# A nanobody against a Ruminococcus amidoligase family protein

The starting design was a 120-residue nanobody that lay across helices and a neighbouring loop of an amidoligase family protein from Ruminococcus. All structures and binding changes here were computed from modelled interfaces, not measured. Numbering is sequential along each chain, with no antibody scheme applied.

Target sequence: MSSNFDGIKTRKYGIEIEMTGLTRSQAAKAMANVLDGRVEHEGGSYDKYVVTDAKNRKWAVVYDGSINCYNSNGDRASKSYSVEMNSPVLEYEDIPLLQEVVRALRRAGGVTGPRYCAG

Starting nanobody: QVQLQESGGGLVQAGGSLRLSCAASGSDISNSDVGWYRQAPGKQRELVAHSLPNGGTDYADSVKGRFTISRDNAKNTVYLQMNSLKPEDTAVYYCNAFLQTRTGRFEHYWGQGTQVTVSS

Predicted structure:
């Protein structure tokens, strides 16, 4: 019978983070700061950006229609600030890297949770 | 040292036009995200127009069809053509570029702002 700590260390996972406060292009570039990765704009209906990390894994940034932004006048803010980050399949050893990615997104203006947006 | 400098603001009557310029120095904007933002007194700064390196653009709903973002990479300059101006467009307009520094990191750079005032 393996311990819970051993099971956690072998388990794989993926993370989705919804945010506003920056554009999808800015989010991808902020992630590339940490990942030392290439940014590619794939486009499509979700305006997808992909950042390839040093292990050739694909981190994605897409449009998320469930994120609503409103300016101070109550008008709908630009959809450019609707950002969902999808990580690749990650391992326990990737937790510090994921934390750095989240920090980079925050430093570039990323804000989680529903609220009025800057744009 | 990277700097952005806006110009072209001023006082204009409703229905008039202005063209804002944002000149960048110390870094090349040709492969950068660039945008125009505005802030009216007592309000939060909002996106007006955004330009991607590959020519994609986006606009706030309140300015679509009236404002056009463009760039001249040879002059390292971003423009905002503002037509059919309304009093509601009165604000300080800021240029933003998300530029790669000497260390390879992308960071936001902002200009000082230029005032646009639209009288009725």
């Amino acid at each position: 019978m393996s311990s819970n700590f051993d099971g956690i260390k072998t388990r794989k996972y993926g993370i989705e983070i919804e945010m506003t406060g920056l554009t999808r292009s800015q989010a991808a570039k902020a992630m590339a700061n940490v990942l030392d990765g290439r940014v590619e704009h794939e486009g499509g209906s979700y305006d997808k950006y992909v950042v390839t990390d040093a292990k050739n894994r694909k981190w994605a940034v897409v449009y998320d229609g469930s994120i609503n932004c409103y300016n101070s006048n109550g008008d709908r803010a630009s959809k450019s600030y609707s950002v969902e980050m999808n990580s690749p399949v990650l391992e326990y050893e990737d937790i510090p890297l994921l934390q750095e990615v989240v920090r980079a997104l925050r430093r570039a203006g990323g804000v989680t949770g529903p609220r009025y947006c800057a744009g | 040292q990277v700097q952005l400098q806006e110009s072209g603001g001023g006082l204009v009557q409703a229905g008039g036009s202005l063209r804002l310029s944002c000149a960048a120095s110390g870094s090349d904007i040709s492969n950068s995200d660039v945008g125009w933002y505005r802030q009216a007194p007592g309000k939060q700064r909002e996106l007006v127009a955004h330009s991607l390196p590959n020519g994609g653009t986006d606009y706030a709903d309140s300015v679509k069809g009236r404002f056009t973002i463009s760039r001249d990479n040879a002059k390292n300059t971003v423009y905002l053509q503002m037509n059919s101006l309304k009093p509601e467009d009165t604000a300080v307009y800021y240029c933003n570029a998300f530029l790669q520094t000497r260390t390879g990191r992308f960071e936001h750079y902002w200009g000082q702002g230029t005032q646009v005032t639209v009288s009725s």

The binder's CDR3 met the helical surface: F98 lay against target Q26, K29 and A108, F106 against K29, R105 against N33, and H108 against Q26 and A108. From CDR1, D33 reached target S25 and K29. At the loop, framework residues Y37 and L47 flanked target Y81, while D58 of CDR2 hydrogen-bonded to target S78 and S80.

Each step made one or more replacements in the binder and was compared with the reference, the best design up to that point.

## The helical surface

In step 1, there was reason to expect that F98->A made binding much weaker. The phenylalanine ring had covered target Q26, K29 and A108, and without it the binder could not be placed reliably. A methyl group was presumably too small to fill that space. The starting design remained the reference.

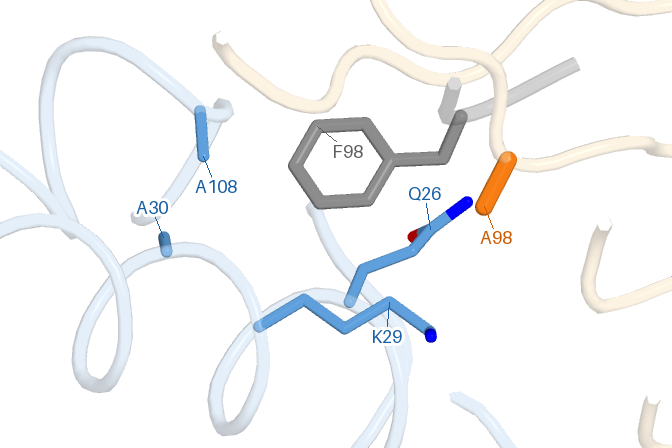
Binder F98->A beside target Q26, K29, A30 and A108, with the old side chain gray, the new one orange and target residues blue. Each close-up shows one of several predicted models, with close polar atoms joined by dashes; the text counts only contacts that most of the models share.

Following D33->M in step 2, the binder was predicted to bind far less tightly. The aspartate had made a hydrogen bond to target S25 and a salt bridge to K29. Methionine offers neither charge nor a good hydrogen-bond acceptor, which may explain why no dependable complex emerged.

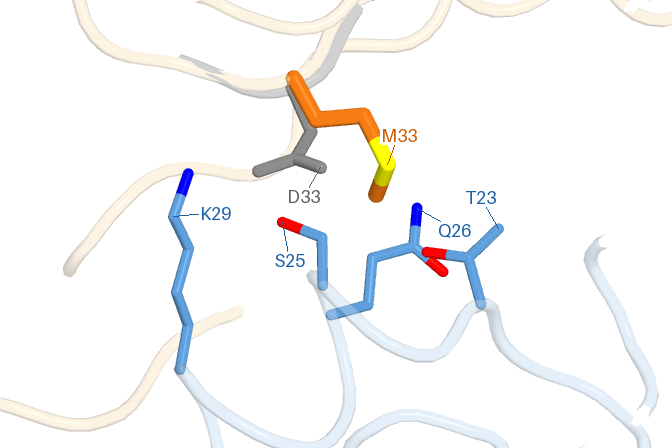
Binder D33->M, overlaid on the reference pose, with target T23, S25, Q26 and K29.

Step 3 combined R105->P + H108->G, and predicted affinity fell sharply, with no clear docking position. Binder R105 had rested on target N33, uncomfortably near the like charge of R107, and binder H108 had hydrogen-bonded to the backbone of target A108. Proline and glycine could also have reshaped CDR3, but their effects could not be separated.

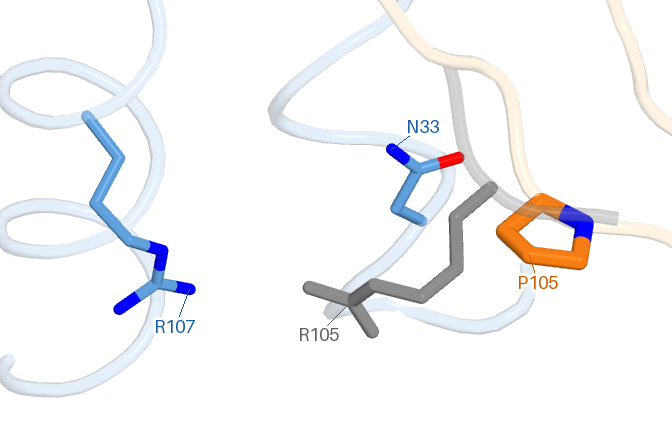
Binder R105->P with target N33 and R107.

## CDR1 and the CDR2 loop

The complex bearing V34->A, in step 4, was likely tighter, and this variant became the reference. Neither side chain kept steady contact with the target, but the binder shifted. Its H50 gained a hydrogen bond to target Y81, L52 met T23 and P53 met S25, while the salt bridge from D33 to target K29 was lost. I read this as an indirect effect, with the smaller residue perhaps letting the loops settle differently.

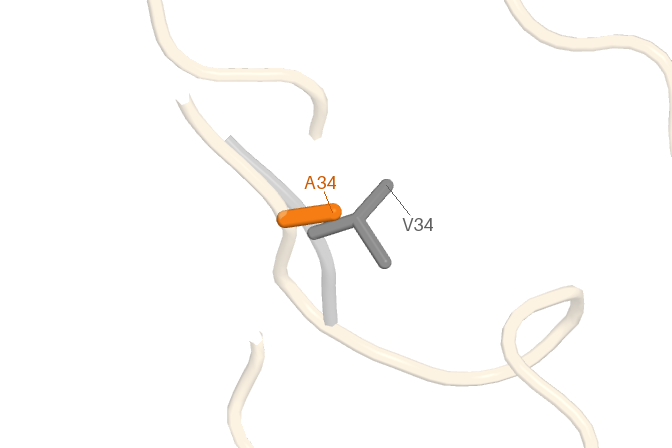
Binder V34->A, with no target residue near enough to draw.

For G56->D in step 5, the predicted verdict was an impaired binder. Neither residue held a contact with the target. The D33 salt bridge returned, but binder H50 lost its hydrogen bond to target Y81 and P53 left S25. Glycine may have allowed a CDR2 turn that aspartate adopted less easily.

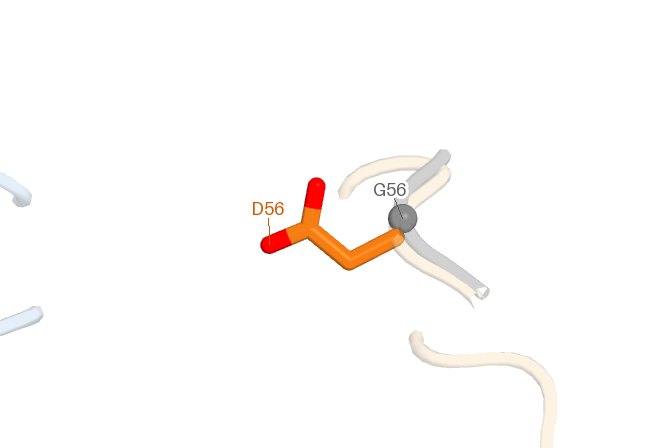
Binder G56->D, with no target residue within drawing range.

In step 6, N54->G was expected to weaken binding. The asparagine had leaned on target H41, and glycine made no lasting contact. Binder L52 and P53 also came away from target T23 and S25, although the D33 salt bridge reappeared. A side chain here probably helped keep CDR2 seated.

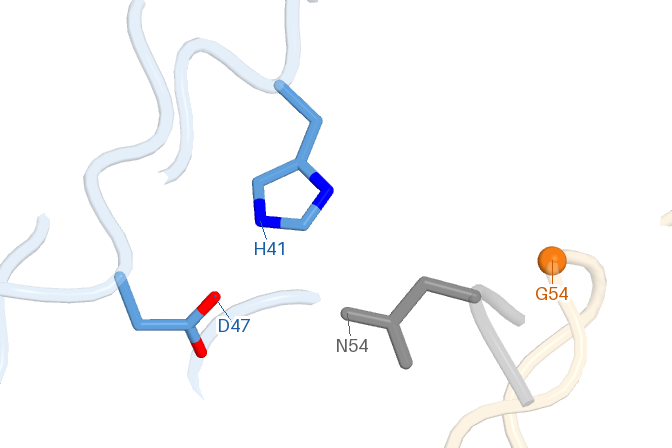
Binder N54->G with target H41 and D47.

## CDR3 and the flanking aspartates

With F106->Y + H108->Q in step 7, the binder was predicted to hold the target much less tightly. Tyrosine preserved the phenylalanine's contact with target K29 and its backbone hydrogen bond to N33. Glutamine lost the histidine's grip on target A108 and only grazed R107. Elsewhere the D33 salt bridge formed, but hydrogen bonds from binder Q44 to target S72 and from D58 to S80 went, and binder D61 approached the like-charged target D75. The local changes cast suspicion on glutamine, though neither replacement was tested alone.

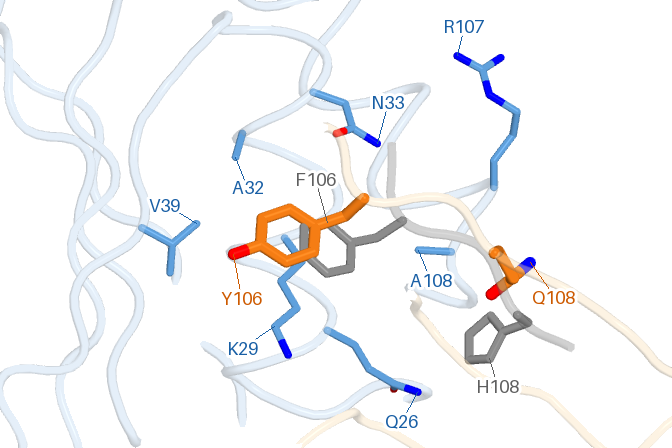
Binder F106->Y + H108->Q with target Q26, K29, A32, N33, V39, R107 and A108.

Step 8, F106->D, lowered predicted affinity steeply and left the placement uncertain. An acid beside target K29 might look attractive, but the ring had been lying against that residue. Lysine has a long hydrocarbon stem, and covering it probably mattered more here than pairing with its charge.

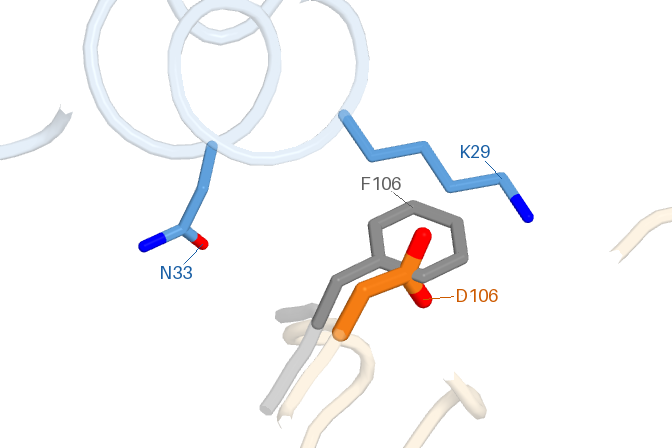
Binder F106->D with target K29 and N33.

In step 9, the complex with D33->S + D58->T was likely far looser, and no convincing arrangement was found. In the reference, binder D33 hydrogen-bonded to target T23 and S25 and touched Q26, while D58 bonded to target S78 and S80. The neutral hydroxyl side chains may have lacked the reach or charge to substitute, but the loss could not be assigned to either one.

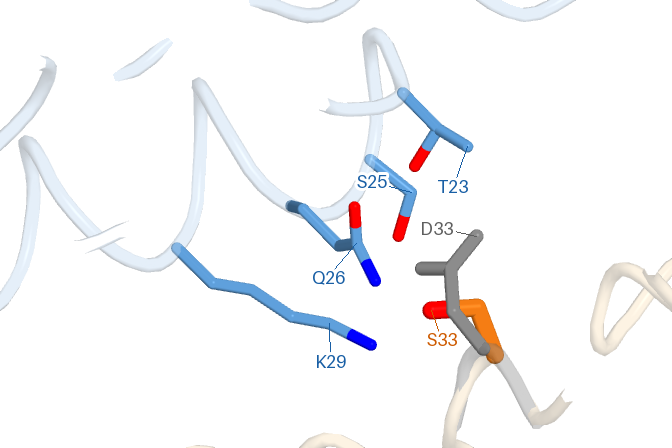
Binder D33->S, overlaid on the reference pose, with target T23, S25, Q26 and K29.

Step 10 tried F106->V, and the computed verdict was a severely impaired binder with no settled position. Valine kept the hydrophobic character, but it is short and branched, and probably could not cover target K29 as the flat ring had.

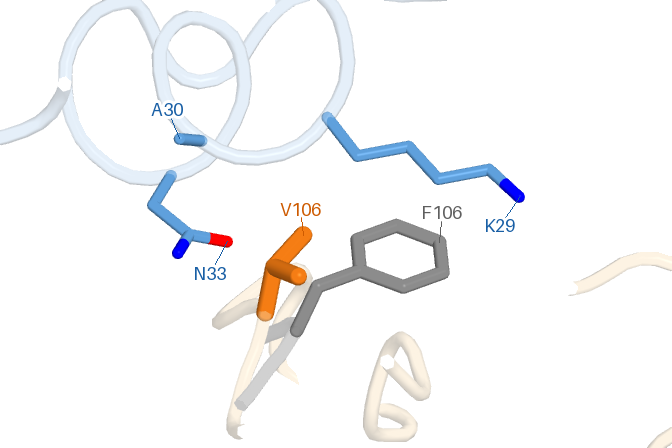
Binder F106->V, overlaid on the reference pose, with target K29, A30 and N33.

## Around the rim of the interface

In step 11, there were grounds to expect stronger binding from N31->D, which joined A34 in the new reference. Both residues made the same backbone hydrogen bond with target K29, and binder D58 lost its bond to target S80, so the contacts did not explain the gain. Extra negative charge near the lysine may have helped, though D31 formed no salt bridge.

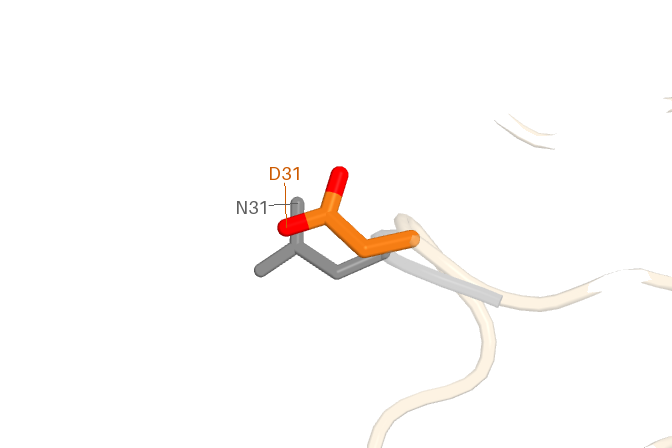
Binder N31->D, with no target residue close enough to appear.

Step 12 repeated G56->D in this background, and the binder was predicted to bind far less tightly. Position 56 again stayed clear of the target. Binder H50 lost its hold on target Y81, and D33 left T23. Regaining the D33 salt bridge and hydrogen bonds from binder Y37 to target Y81 and from D58 to S80 did not compensate. As before, an altered CDR2 turn was a plausible cause.

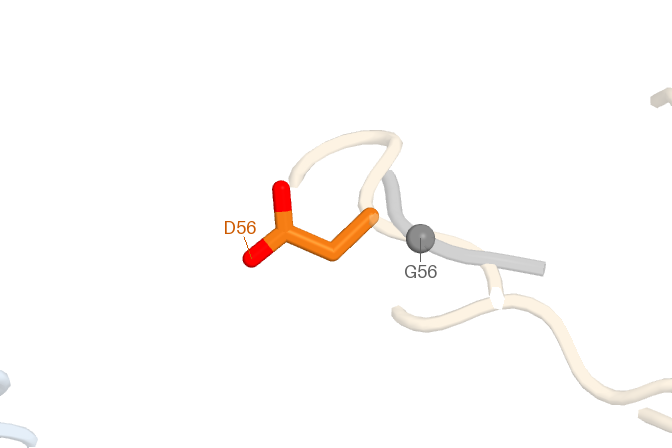
Binder G56->D in the D31 background, with no target residue near enough to draw.

With H108->E in step 13, modelled affinity dropped a long way. Histidine had rested on target A108 and bonded to its backbone, whereas glutamate made no steady contact. The D33 salt bridge formed, but binder F98, D33 and H50 lost packing against target Q26, T23 and Y81, respectively. The site seemed to suit a ring able to donate a hydrogen bond, and charged glutamate has neither feature.

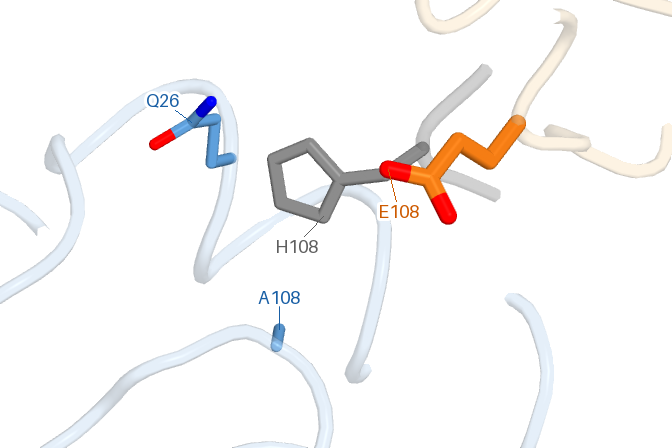
Binder H108->E with target Q26 and A108.

The complex carrying F106->R, in step 14, was likely much looser and could not be modelled with confidence. The replacement removed the aromatic cover from target K29 and brought a positive charge to it. Along with aspartate and valine, arginine pointed to a need for the ring.

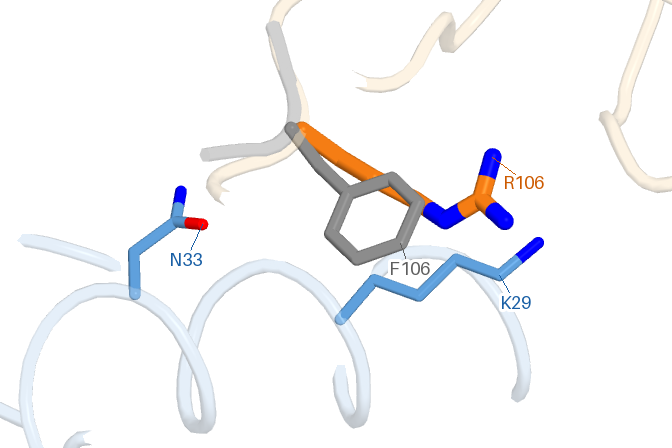
Binder F106->R, overlaid on the reference pose, with target K29 and N33.

For N54->T in step 15, the predicted verdict was a roughly equivalent binder, and the reference kept asparagine. In this background N54 only brushed target H41 and D47, and threonine similarly skimmed H41 and Y49. Binder D58 recovered its bond to target S80. Set beside the glycine result, this suggested that either small polar side chain would serve.

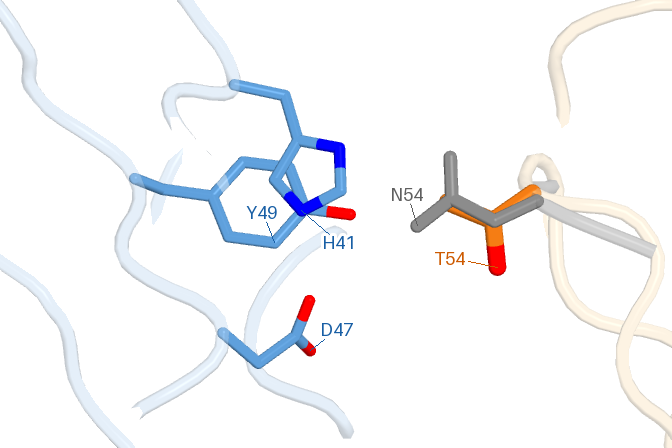
Binder N54->T with target H41, D47 and Y49.

## From the helices to the Y81 loop

In step 16, F98->H was expected to make binding weaker. Histidine still reached target Q26 and K29 but gave up the phenylalanine's contacts with A30 and A108. The binder moved, bringing F106 onto target V39 while D33 left T23, L47 left Y81 and D58 lost its bond to S78. The smaller, more polar ring apparently suited the two alanines poorly.

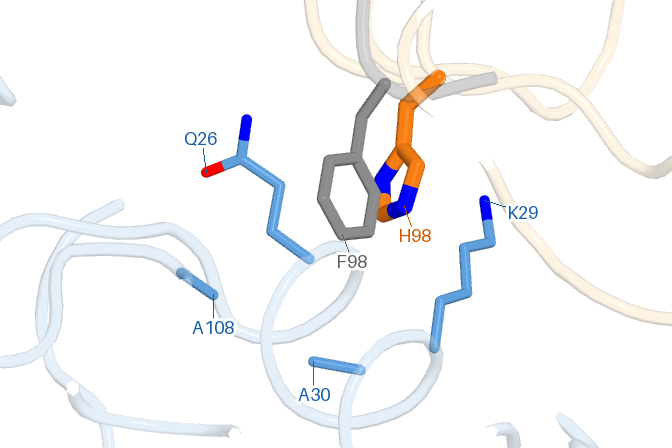
Binder F98->H with target Q26, K29, A30 and A108.

After D31->Q + H108->L in step 17, the binder was predicted to bind much less tightly, and its position became indeterminate. The reference had backbone hydrogen bonds from D31 to target K29 and from H108 to target A108. Glutamine removed a charge, and leucine's side chain cannot hydrogen-bond. Either could have contributed.

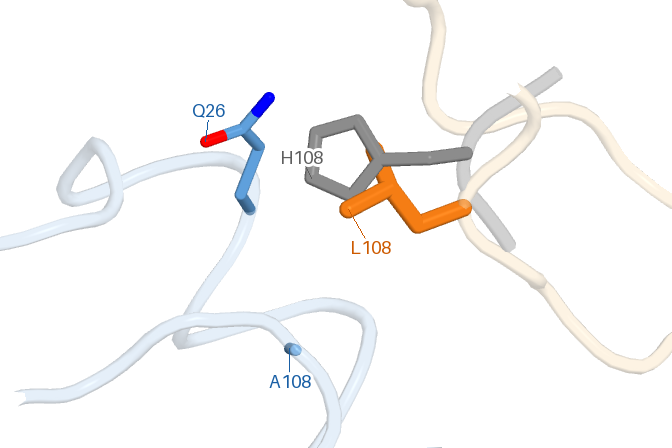
Binder H108->L with target Q26 and A108.

Step 18, S32->W, greatly reduced predicted affinity and gave no trustworthy complex. The serine had made only glancing contact with target K29. That did not mean there was room to spare, and the bulky indole may have crowded the interface or distorted CDR1.

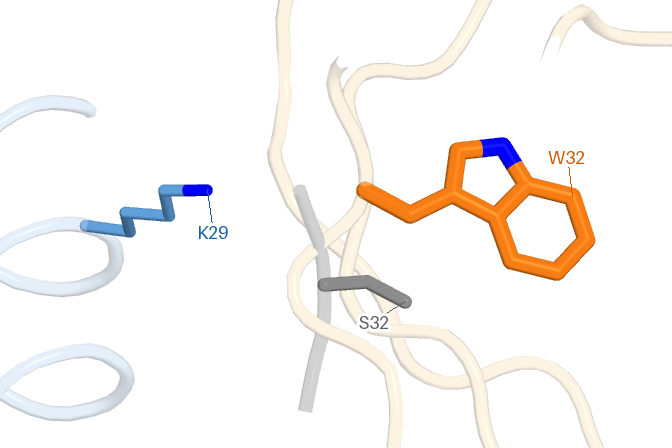
Binder S32->W with target K29.

In step 19, the complex bearing D31->N + D58->L was likely tighter, and this variant became the reference. Aspartate 58 had hydrogen-bonded to target S78, whereas leucine nestled against target T23 and Y81 and made a backbone hydrogen bond with Y81. The restored N31 only grazed target K29, without the earlier backbone bond. As the binder shifted, D33 regained its salt bridge and framework K43 and Q44 met target N73 and S72, while D33 and P53 lost packing against target T23 and S25.

This variant differed from the step 4 design only by L58, and it outranked the design that had displaced that one. Leucine therefore appeared responsible, probably by burying nonpolar surface beside the target's tyrosine.

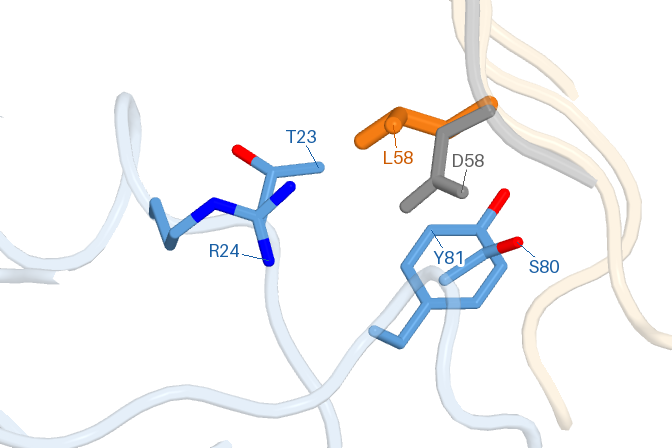
Binder D58->L, with the preceding binder overlaid on the variant's pose, beside target T23, R24, S80 and Y81.

## The resulting interface

The step 19 design was the best overall. It carried just V34->A + D58->L relative to the start, had a confidently modelled interface and was predicted to bind far more strongly.

Final nanobody: QVQLQESGGGLVQAGGSLRLSCAASGSDISNSDAGWYRQAPGKQRELVAHSLPNGGTLYADSVKGRFTISRDNAKNTVYLQMNSLKPEDTAVYYCNAFLQTRTGRFEHYWGQGTQVTVSS

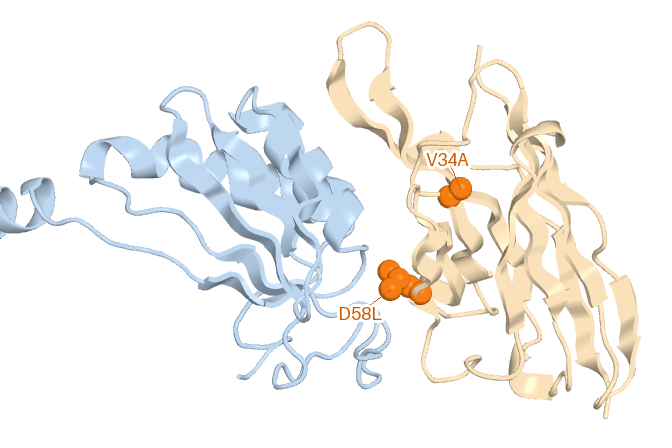
The whole final complex, with the target pale blue, the binder pale orange and side chains that differ from the start as orange spheres.

The predictions favored a binder that held two patches. On the target's helices, they favored phenylalanine at binder positions 98 and 106 over K29 and its neighbours, histidine at 108 bonding to the backbone of target A108, and aspartate at 33 facing target S25 and K29. The salt bridge alone was a poor guide, since it appeared in both higher- and lower-ranked variants.

At the target's loop, they favored enclosing Y81 with binder L47, H50 and a hydrophobic L58, supported by backbone hydrogen bonds from binder A49, Y59 and D61 to target Y81, S80 and S78, respectively. Around these patches, the preferred binder residues were alanine at 34, glycine at 56, and asparagine or threonine at 54. Aspartate at 31 helped in the D58 background but was not tested with L58.

The predictions argued against shrinking or charging the CDR3 rings, and against tryptophan at binder position 32, methionine at 33, glycine at 54 and aspartate at 56.